Q: The target, an ABM domain-containing protein from the PVC group, has this sequence: MIEIKTIAEFRVKGDQTEAFRSMLAGALVETRSFEGYKGVDIFEDQEKSVFYELSNWGSHSDYDRYLAWRTEQGIGDLLGPMLGGGFPEGFGVRKFEKADI
The starting nanobody is: QVQLQESGGGLVQAGGSLRVSCAASGRTFRIYLTAWFRQAPGKEREFLAAMFSNGVTAYGDSVRGRFTISRDYAKNSVDLQLDGLRPEDTAVYYCAALIYLDGGRPGSSKLYWGQGTQVTVSS

Here is the predicted structure of the unmutated complex.
């Protein structure tokens, strides 16, 4: 069983930063109840209006199901107007396995 | 099967007010989030405000203090009160909602959009 970490980056329009902060907090309610979720930390570069969502998942398949759900849900269309460059250009995500060191 | 319907748009003079409403019809079991956007010709769609089922609200900077999102329990709608309107507020106003369908599980909500309502502010 390989636990994974994801890093999601959201490049937010400057005049939407406060709103995006609230929207992200609300969206995490569903994330926290999704199967395989293990935790999340949010970091913000306030100068550049960039948010980093660092989340932990029980497996690659757990996260893949979550991402597929978010795609089908259509949340990108909801968040896109708040992102610099829109969706998907203002958004990125990477998956990582814990290194054995 | 779920449809969102906006109402309350129209023509108003600068400085005036309008109230736009968003109601869901069809098989609606739980609305997680309702949001308002607008889009003027030649511009990108702009986030205005949102209300979560727990009452938490969010506002875009351009409208904070002038627009107010609220739930109308009598109409079973989420409304956006538009005060202090200016010609640059002229746009089509759209509501969107994340809705859990019948028999839905955590992570089964889906985004729905209304068709939009025109707001025109004359000088």
């Amino acid at each position: 069983m390989i636990e994974i970490k994801t890093i999601a980056e959201f490049r937010v329009k400057g005049d939407q930063t406060e709103a995006f902060r609230s929207m992200l907090a609300g969206a995490l309610v569903e994330t926290r109840s999704f199967e395989g979720y293990k935790g999340v930390d949010i970091f913000e570069d306030q100068e550049k209006s960039v948010f980093y969502e660092l989340s932990n998942w029980g497996s690659h398949s757990d996260y893949d199901r979550y991402l597929a759900w978010r795609t089908e849900q259509g949340i990108g269309d909801l968040l896109g107007p708040m992102l610099g460059g829109g969706f998907p250009e203002g958004f990125g995500v990477r998956k990582f396995e814990k290194a054995d060191i | 099967q779920v449809q969102l319907q906006e109402s309350g748009g129209g023509l108003v003079q600068a400085g005036g007010s309008l109230r736009v409403s968003c109601a869901a019809s069809g098989r609606t079991f739980r609305i997680y989030l309702t949001a308002w956007f607008r889009q003027a010709p030649g511009k990108e769609r702009e986030f205005l405000a949102a209300m979560f089922s727990n009452g938490v609200t969010a506002y875009g900077d351009s409208v904070r203090g002038r627009f107010t999102i609220s739930r109308d329990y009598a109409k079973n709608s989420v409304d956006l009160q538009l005060d202090g309107l200016r010609p640059e507020d002229t746009a089509v106003y759209y509501c969107a909602a994340l809705i859990y369908l019948d028999g839905g599980r955590p992570g089964s909500s889906k985004l729905y959009w209304g068709q939009g309502t025109q707001v025109t502010v004359s000088s």
Where do they meet?

A: On a mostly helical target surface, where Met23, Trp69 and Leu78 offer nonpolar patches and Glu30 and Glu72 carry negative charge. Numbering is sequential along each chain. All structures and outcomes here are computed, so real binding may differ. Each variant is compared with the reference, the best design so far.

Q: Is it true that Y32S with A58S would leave binding unaffected?

A: No, predicted binding rises, and both changes are kept. In CDR1, position 32 gives up its hold on target Gly26. In CDR2, the new Ser58 hydroxyl hydrogen-bonds to the backbone of target Ala19, where alanine only packed, which may outweigh that loss.

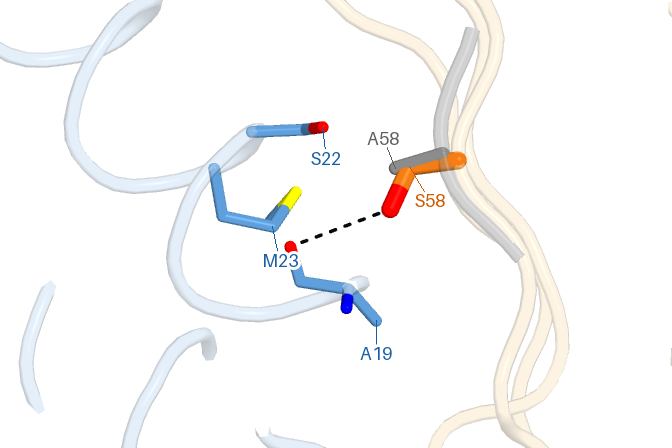
A58S beside target Ala19, Ser22 and Met23, with the old side chain gray, the new orange and target residues blue. Here and below, any dashes link polar atoms that lie close in one sampled model; the text goes by what most predictions agree on, which may be fewer bonds.

Q: Does adding V56I and P106S gain or lose affinity?

A: It gains predicted affinity, making this the reference. The longer Ile56 reaches target Gly26, where valine had no steady contact, while CDR3 position 106 leaves target Ser33. The added packing may help, but neither change is tested alone.

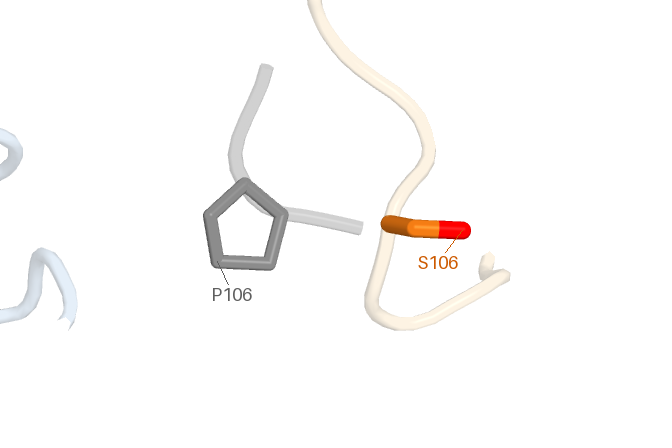
P106S, with the old binder laid onto the new pose and no target residue close enough to draw.

Q: With S32P and I56V, would you expect a stronger or weaker binder?

A: Weaker, in the prediction. Proline, like serine, only grazes target Glu30, while valine loses target Gly26, suggesting that isoleucine's extra carbon is useful.

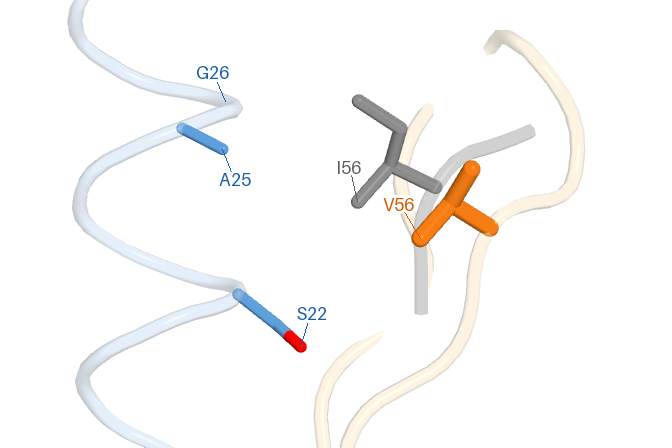
I56V near target Ser22, Ala25 and Gly26.

Q: Tell me whether R30N with S32N gains or loses affinity.

A: It loses a great deal of predicted affinity. Binder Asn32 gains a hydrogen bond to target Glu30, but the faint contact of binder Arg30 disappears and binder Phe52 leaves target Ala27. These small shifts hardly explain the drop.

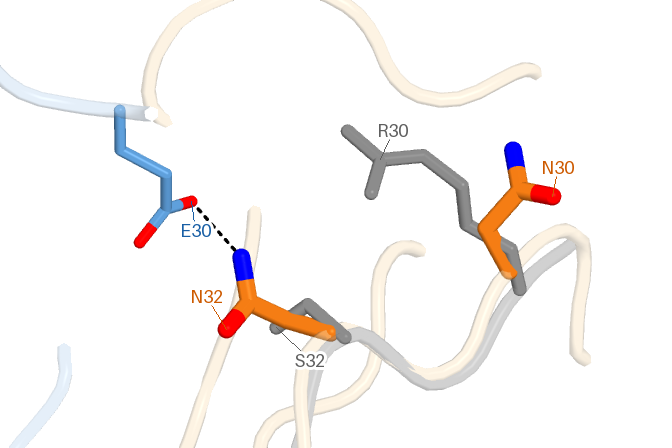
S32N and R30N near target Glu30.

Q: Is binding preserved with F52W and S53R?

A: Preserved and improved, by prediction, so this becomes the reference. Trp52 keeps phenylalanine's packing on target Met23, Gly26 and Ala27, and its ring NH can donate the new hydrogen bond to Met23's backbone. That is the likelier cause, since binder Arg53 makes no steady contact.

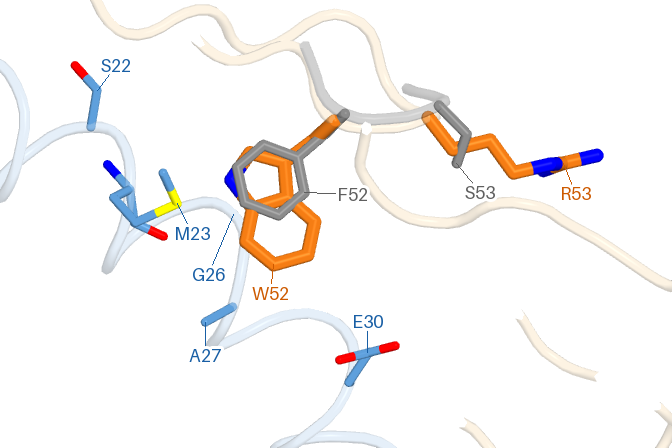
F52W and S53R with target Ser22, Met23, Gly26, Ala27 and Glu30.

Q: Would S58L with Y100V leave binding unaffected?

A: No, modelled binding drops. Leucine packs on the target helix but cannot replace the hydrogen bonds Ser58 now makes to the backbone of Ala19 and Met23. In CDR3, valine loses Tyr100's hydrogen bond to target Glu30 and its packing on Trp69.

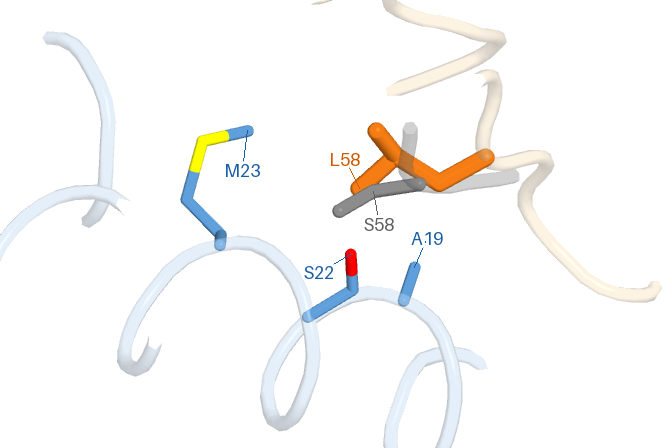
S58L against target Ala19, Ser22 and Met23.

Q: Explain whether L33A with W52M gains or loses affinity.

A: Predicted affinity falls steeply. Alanine loses Leu33's packing on target Met23 and Leu78. Methionine still touches Met23 but lacks tryptophan's hydrogen bond and broad face, so this patch is probably underfilled.

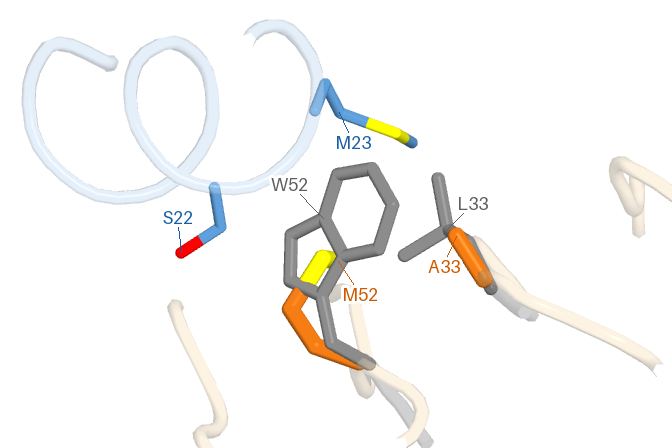
W52M and L33A near target Ser22 and Met23, with the old binder laid onto the new pose.

Q: Would A50R and L111F make a stronger or weaker binder?

A: Far weaker, as modelled, and the complex cannot be placed reliably. Binder Ala50 lay just beside target Met23, perhaps leaving no room for arginine, and Leu111 packed on target Gly74, Asp77 and Leu78. The new contacts are unknown.

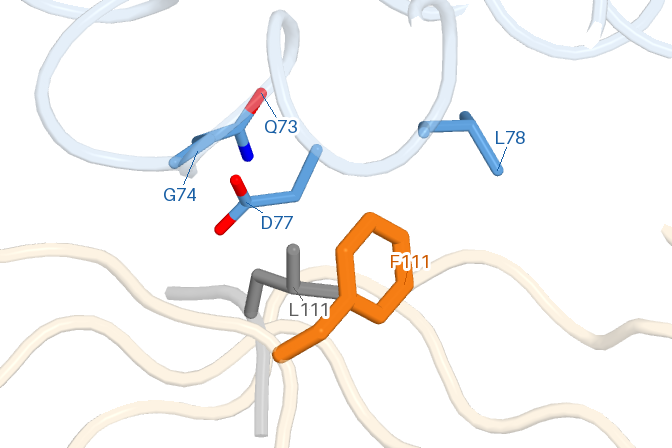
L111F with target Gln73, Gly74, Asp77 and Leu78.

Q: Does Y100M with K110Y gain or lose affinity?

A: It loses heavily in the prediction, with no trustworthy binding arrangement. The changes remove the hydroxyl that bonded to target Glu30 and the positive charge that paired with target Glu72; either could matter.

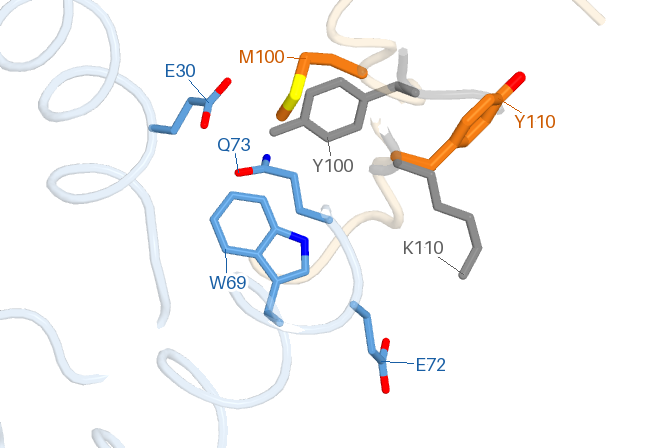
Y100M and K110Y with target Glu30, Trp69, Glu72 and Gln73.

Q: Is binding preserved with I56Q and S58R?

A: No, predicted binding is greatly reduced. Ile56 now rests on target Ser22 and Ala25, whereas polar glutamine only brushes Ser22. Binder Arg58 trades serine's two bonds to the helix backbone for one to Ser22, apparently a poor exchange.

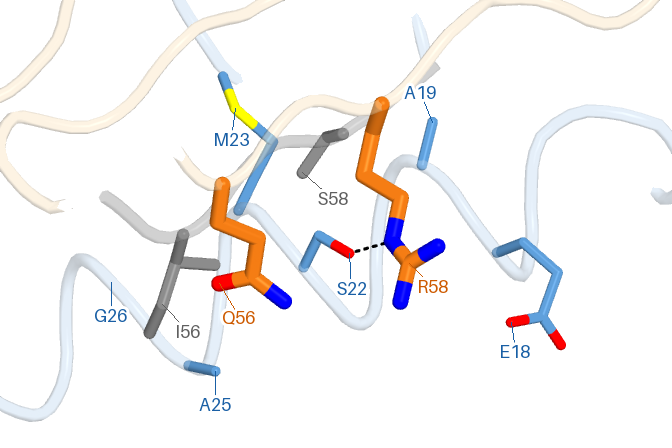
S58R and I56Q along target Ala19, Ser22, Met23 and Ala25.

Q: Is it true that S109D with L111F would leave binding unaffected?

A: No, computed binding drops sharply. Binder Ser109 hydrogen-bonded to target Gln73; aspartate loses that and sits near target Glu30, where like charges probably repel. Phe111 keeps its backbone bond to Gln73 but swaps packing on target Asp77 for Ile75.

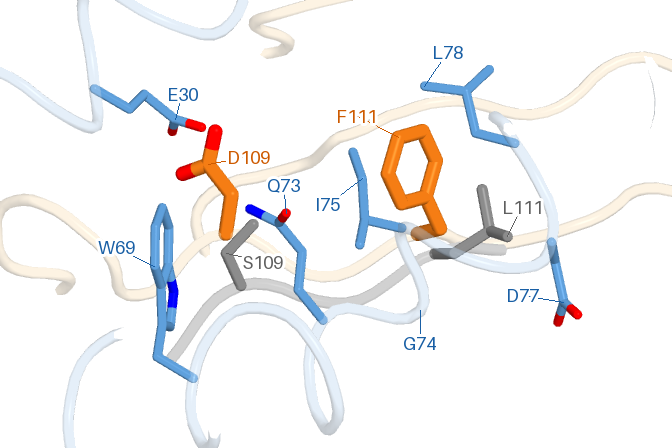
L111F and S109D with target Glu30, Gln73, Ile75, Asp77 and Leu78.

Q: Explain whether I56F with S106M gains or loses affinity.

A: It loses predicted affinity. Binder Met106 extends serine's contact with target Phe34 to Glu30, Ser33 and Trp69. But Phe56 finds no steady contact and binder Ser58 loses both backbone bonds, which may cost more.

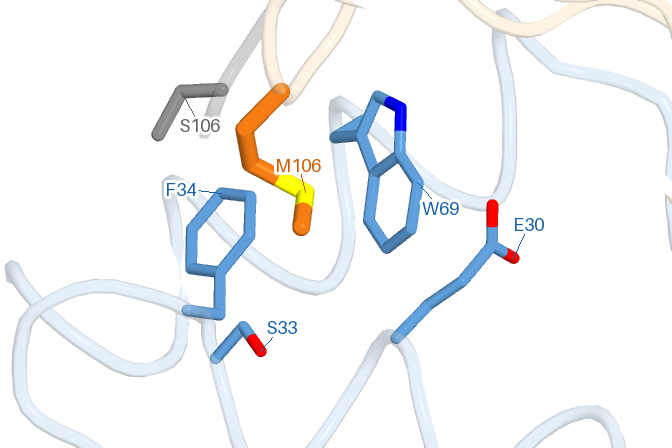
S106M with target Glu30, Ser33, Phe34 and Trp69.

Q: If L33F and Y59W were made, would the binder be stronger or weaker?

A: Much weaker, by prediction. Phe33 touches target Met23 and Leu78 as leucine did, and Trp59 stays peripheral. Binder Ile56 loses its packing and Ser58 its bond to target Ala19, so the added bulk may displace CDR2.

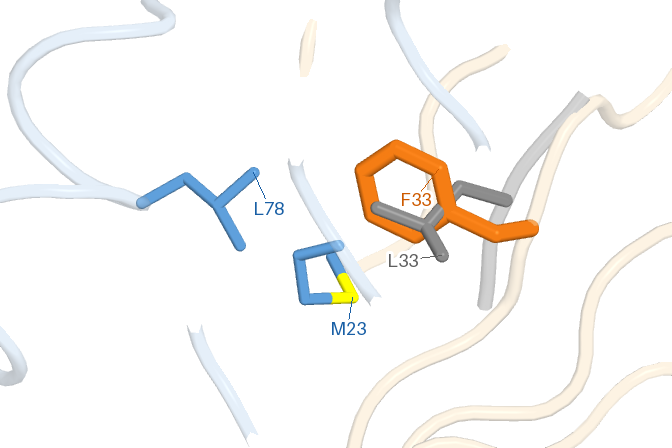
L33F against target Met23 and Leu78.

Q: Tell me whether W52I with S58N gains or loses affinity.

A: It suffers a large predicted loss. Ile52 touches only target Ser22, giving up tryptophan's packing and hydrogen bond. Asn58 bonds to target Glu18 and Ser22 instead of Ala19 and Met23, which seemingly cannot compensate.

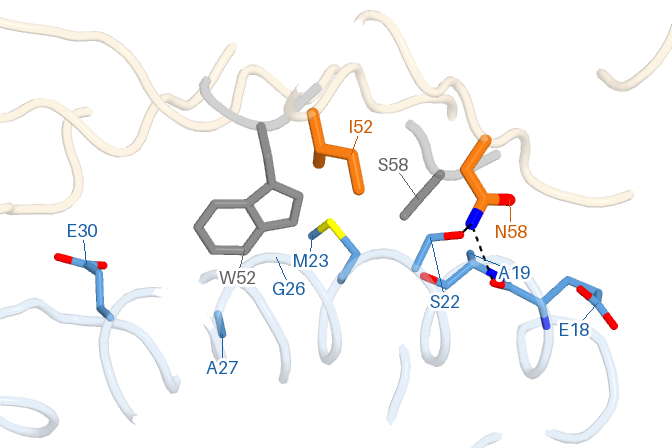
S58N and W52I along target Glu18, Ala19, Ser22, Met23 and Gly26.

Q: Is binding preserved with S32K and S58W?

A: No, modelled binding is much reduced. Lys32 turns serine's hydrogen bond with target Glu30 into a salt bridge, and Trp58 packs widely but loses the backbone bonds. Framework Glu44 and Phe47 lose bonds to target Lys13 and Gln16, suggesting the bulk shifts the binder.

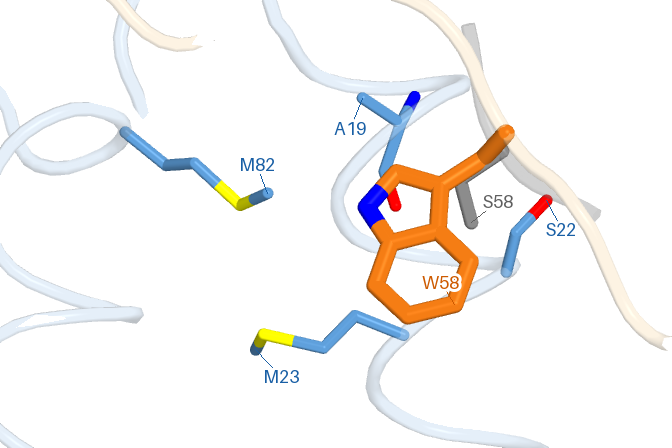
S58W against target Ala19, Ser22, Met23 and Met82.

Q: Would W52D with K110Y leave binding unaffected?

A: No, predicted binding drops severely, and no dependable complex emerges. Aspartate replaces a ring suited to a nonpolar patch with a small charged group, and tyrosine cannot form the salt bridge to target Glu72. Either could be responsible.

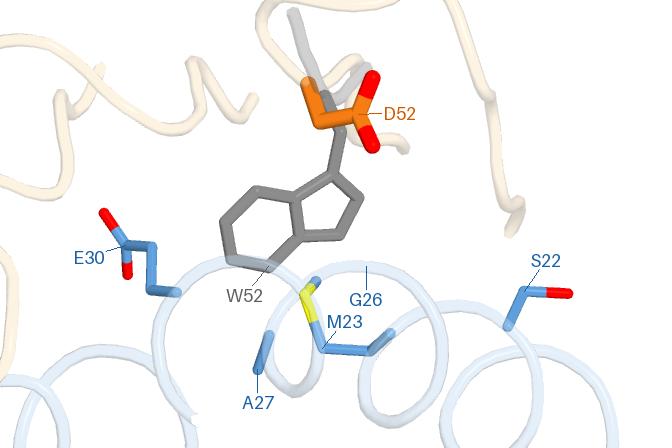
W52D near target Met23, Gly26 and Ala27, with the variant laid onto the earlier design's pose.

Q: Does S109I with L111I gain or lose affinity?

A: It loses a lot of predicted affinity. Ile109 still packs on target Trp69 and Gln73 but lacks serine's hydrogen bond. Ile111 loses target Asp77, and binder Lys110 loses its salt bridge, so branched side chains may fit this stretch poorly.

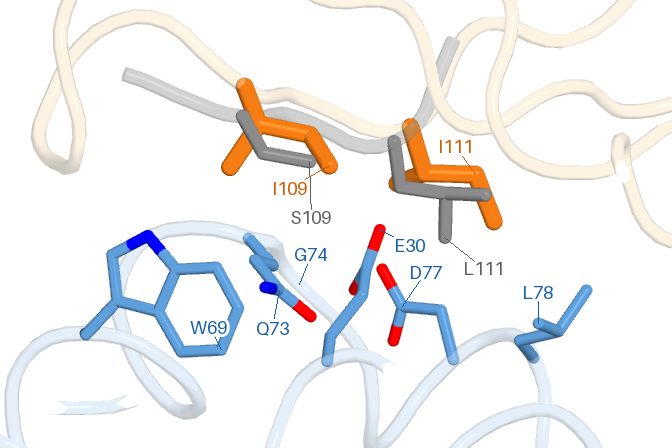
L111I and S109I with target Trp69, Gln73, Gly74, Asp77 and Leu78.

Q: Which design is best overall?

A: The one carrying Y32S, F52W, S53R, V56I, A58S and P106S. It is predicted to bind far better than the start, with a confidently modelled interface.
Its sequence is: QVQLQESGGGLVQAGGSLRVSCAASGRTFRISLTAWFRQAPGKEREFLAAMWRNGITSYGDSVRGRFTISRDYAKNSVDLQLDGLRPEDTAVYYCAALIYLDGGRSGSSKLYWGQGTQVTVSS

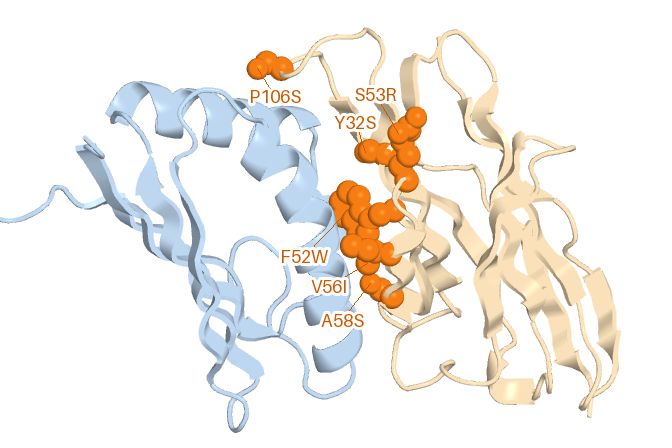
The final complex, target pale blue and binder pale orange, with side chains that differ from the start as orange spheres.

Q: What does this target want from a binder?

A: Along the target helix around Met23, the predictions favor Trp52 for packing plus a backbone hydrogen bond, aliphatic Ile56, and small Ser58 to bond to the backbone. Binder Leu33 spans target Met23 and Leu78, while framework Phe37 and Phe47 add nonpolar packing and Glu44 pairs with target Lys13.

Elsewhere they favor hydroxyls on binder Ser32 and Tyr100 for target Glu30, Ser109 for Gln73, positive Lys110 for Glu72, and Leu111 against Leu78.

They disfavor smaller residues at binder position 52, larger ones at 58, acid at 109 and losing the charge at 110, even when new contacts appear elsewhere. Because the changes come in pairs, each single-position preference remains an inference.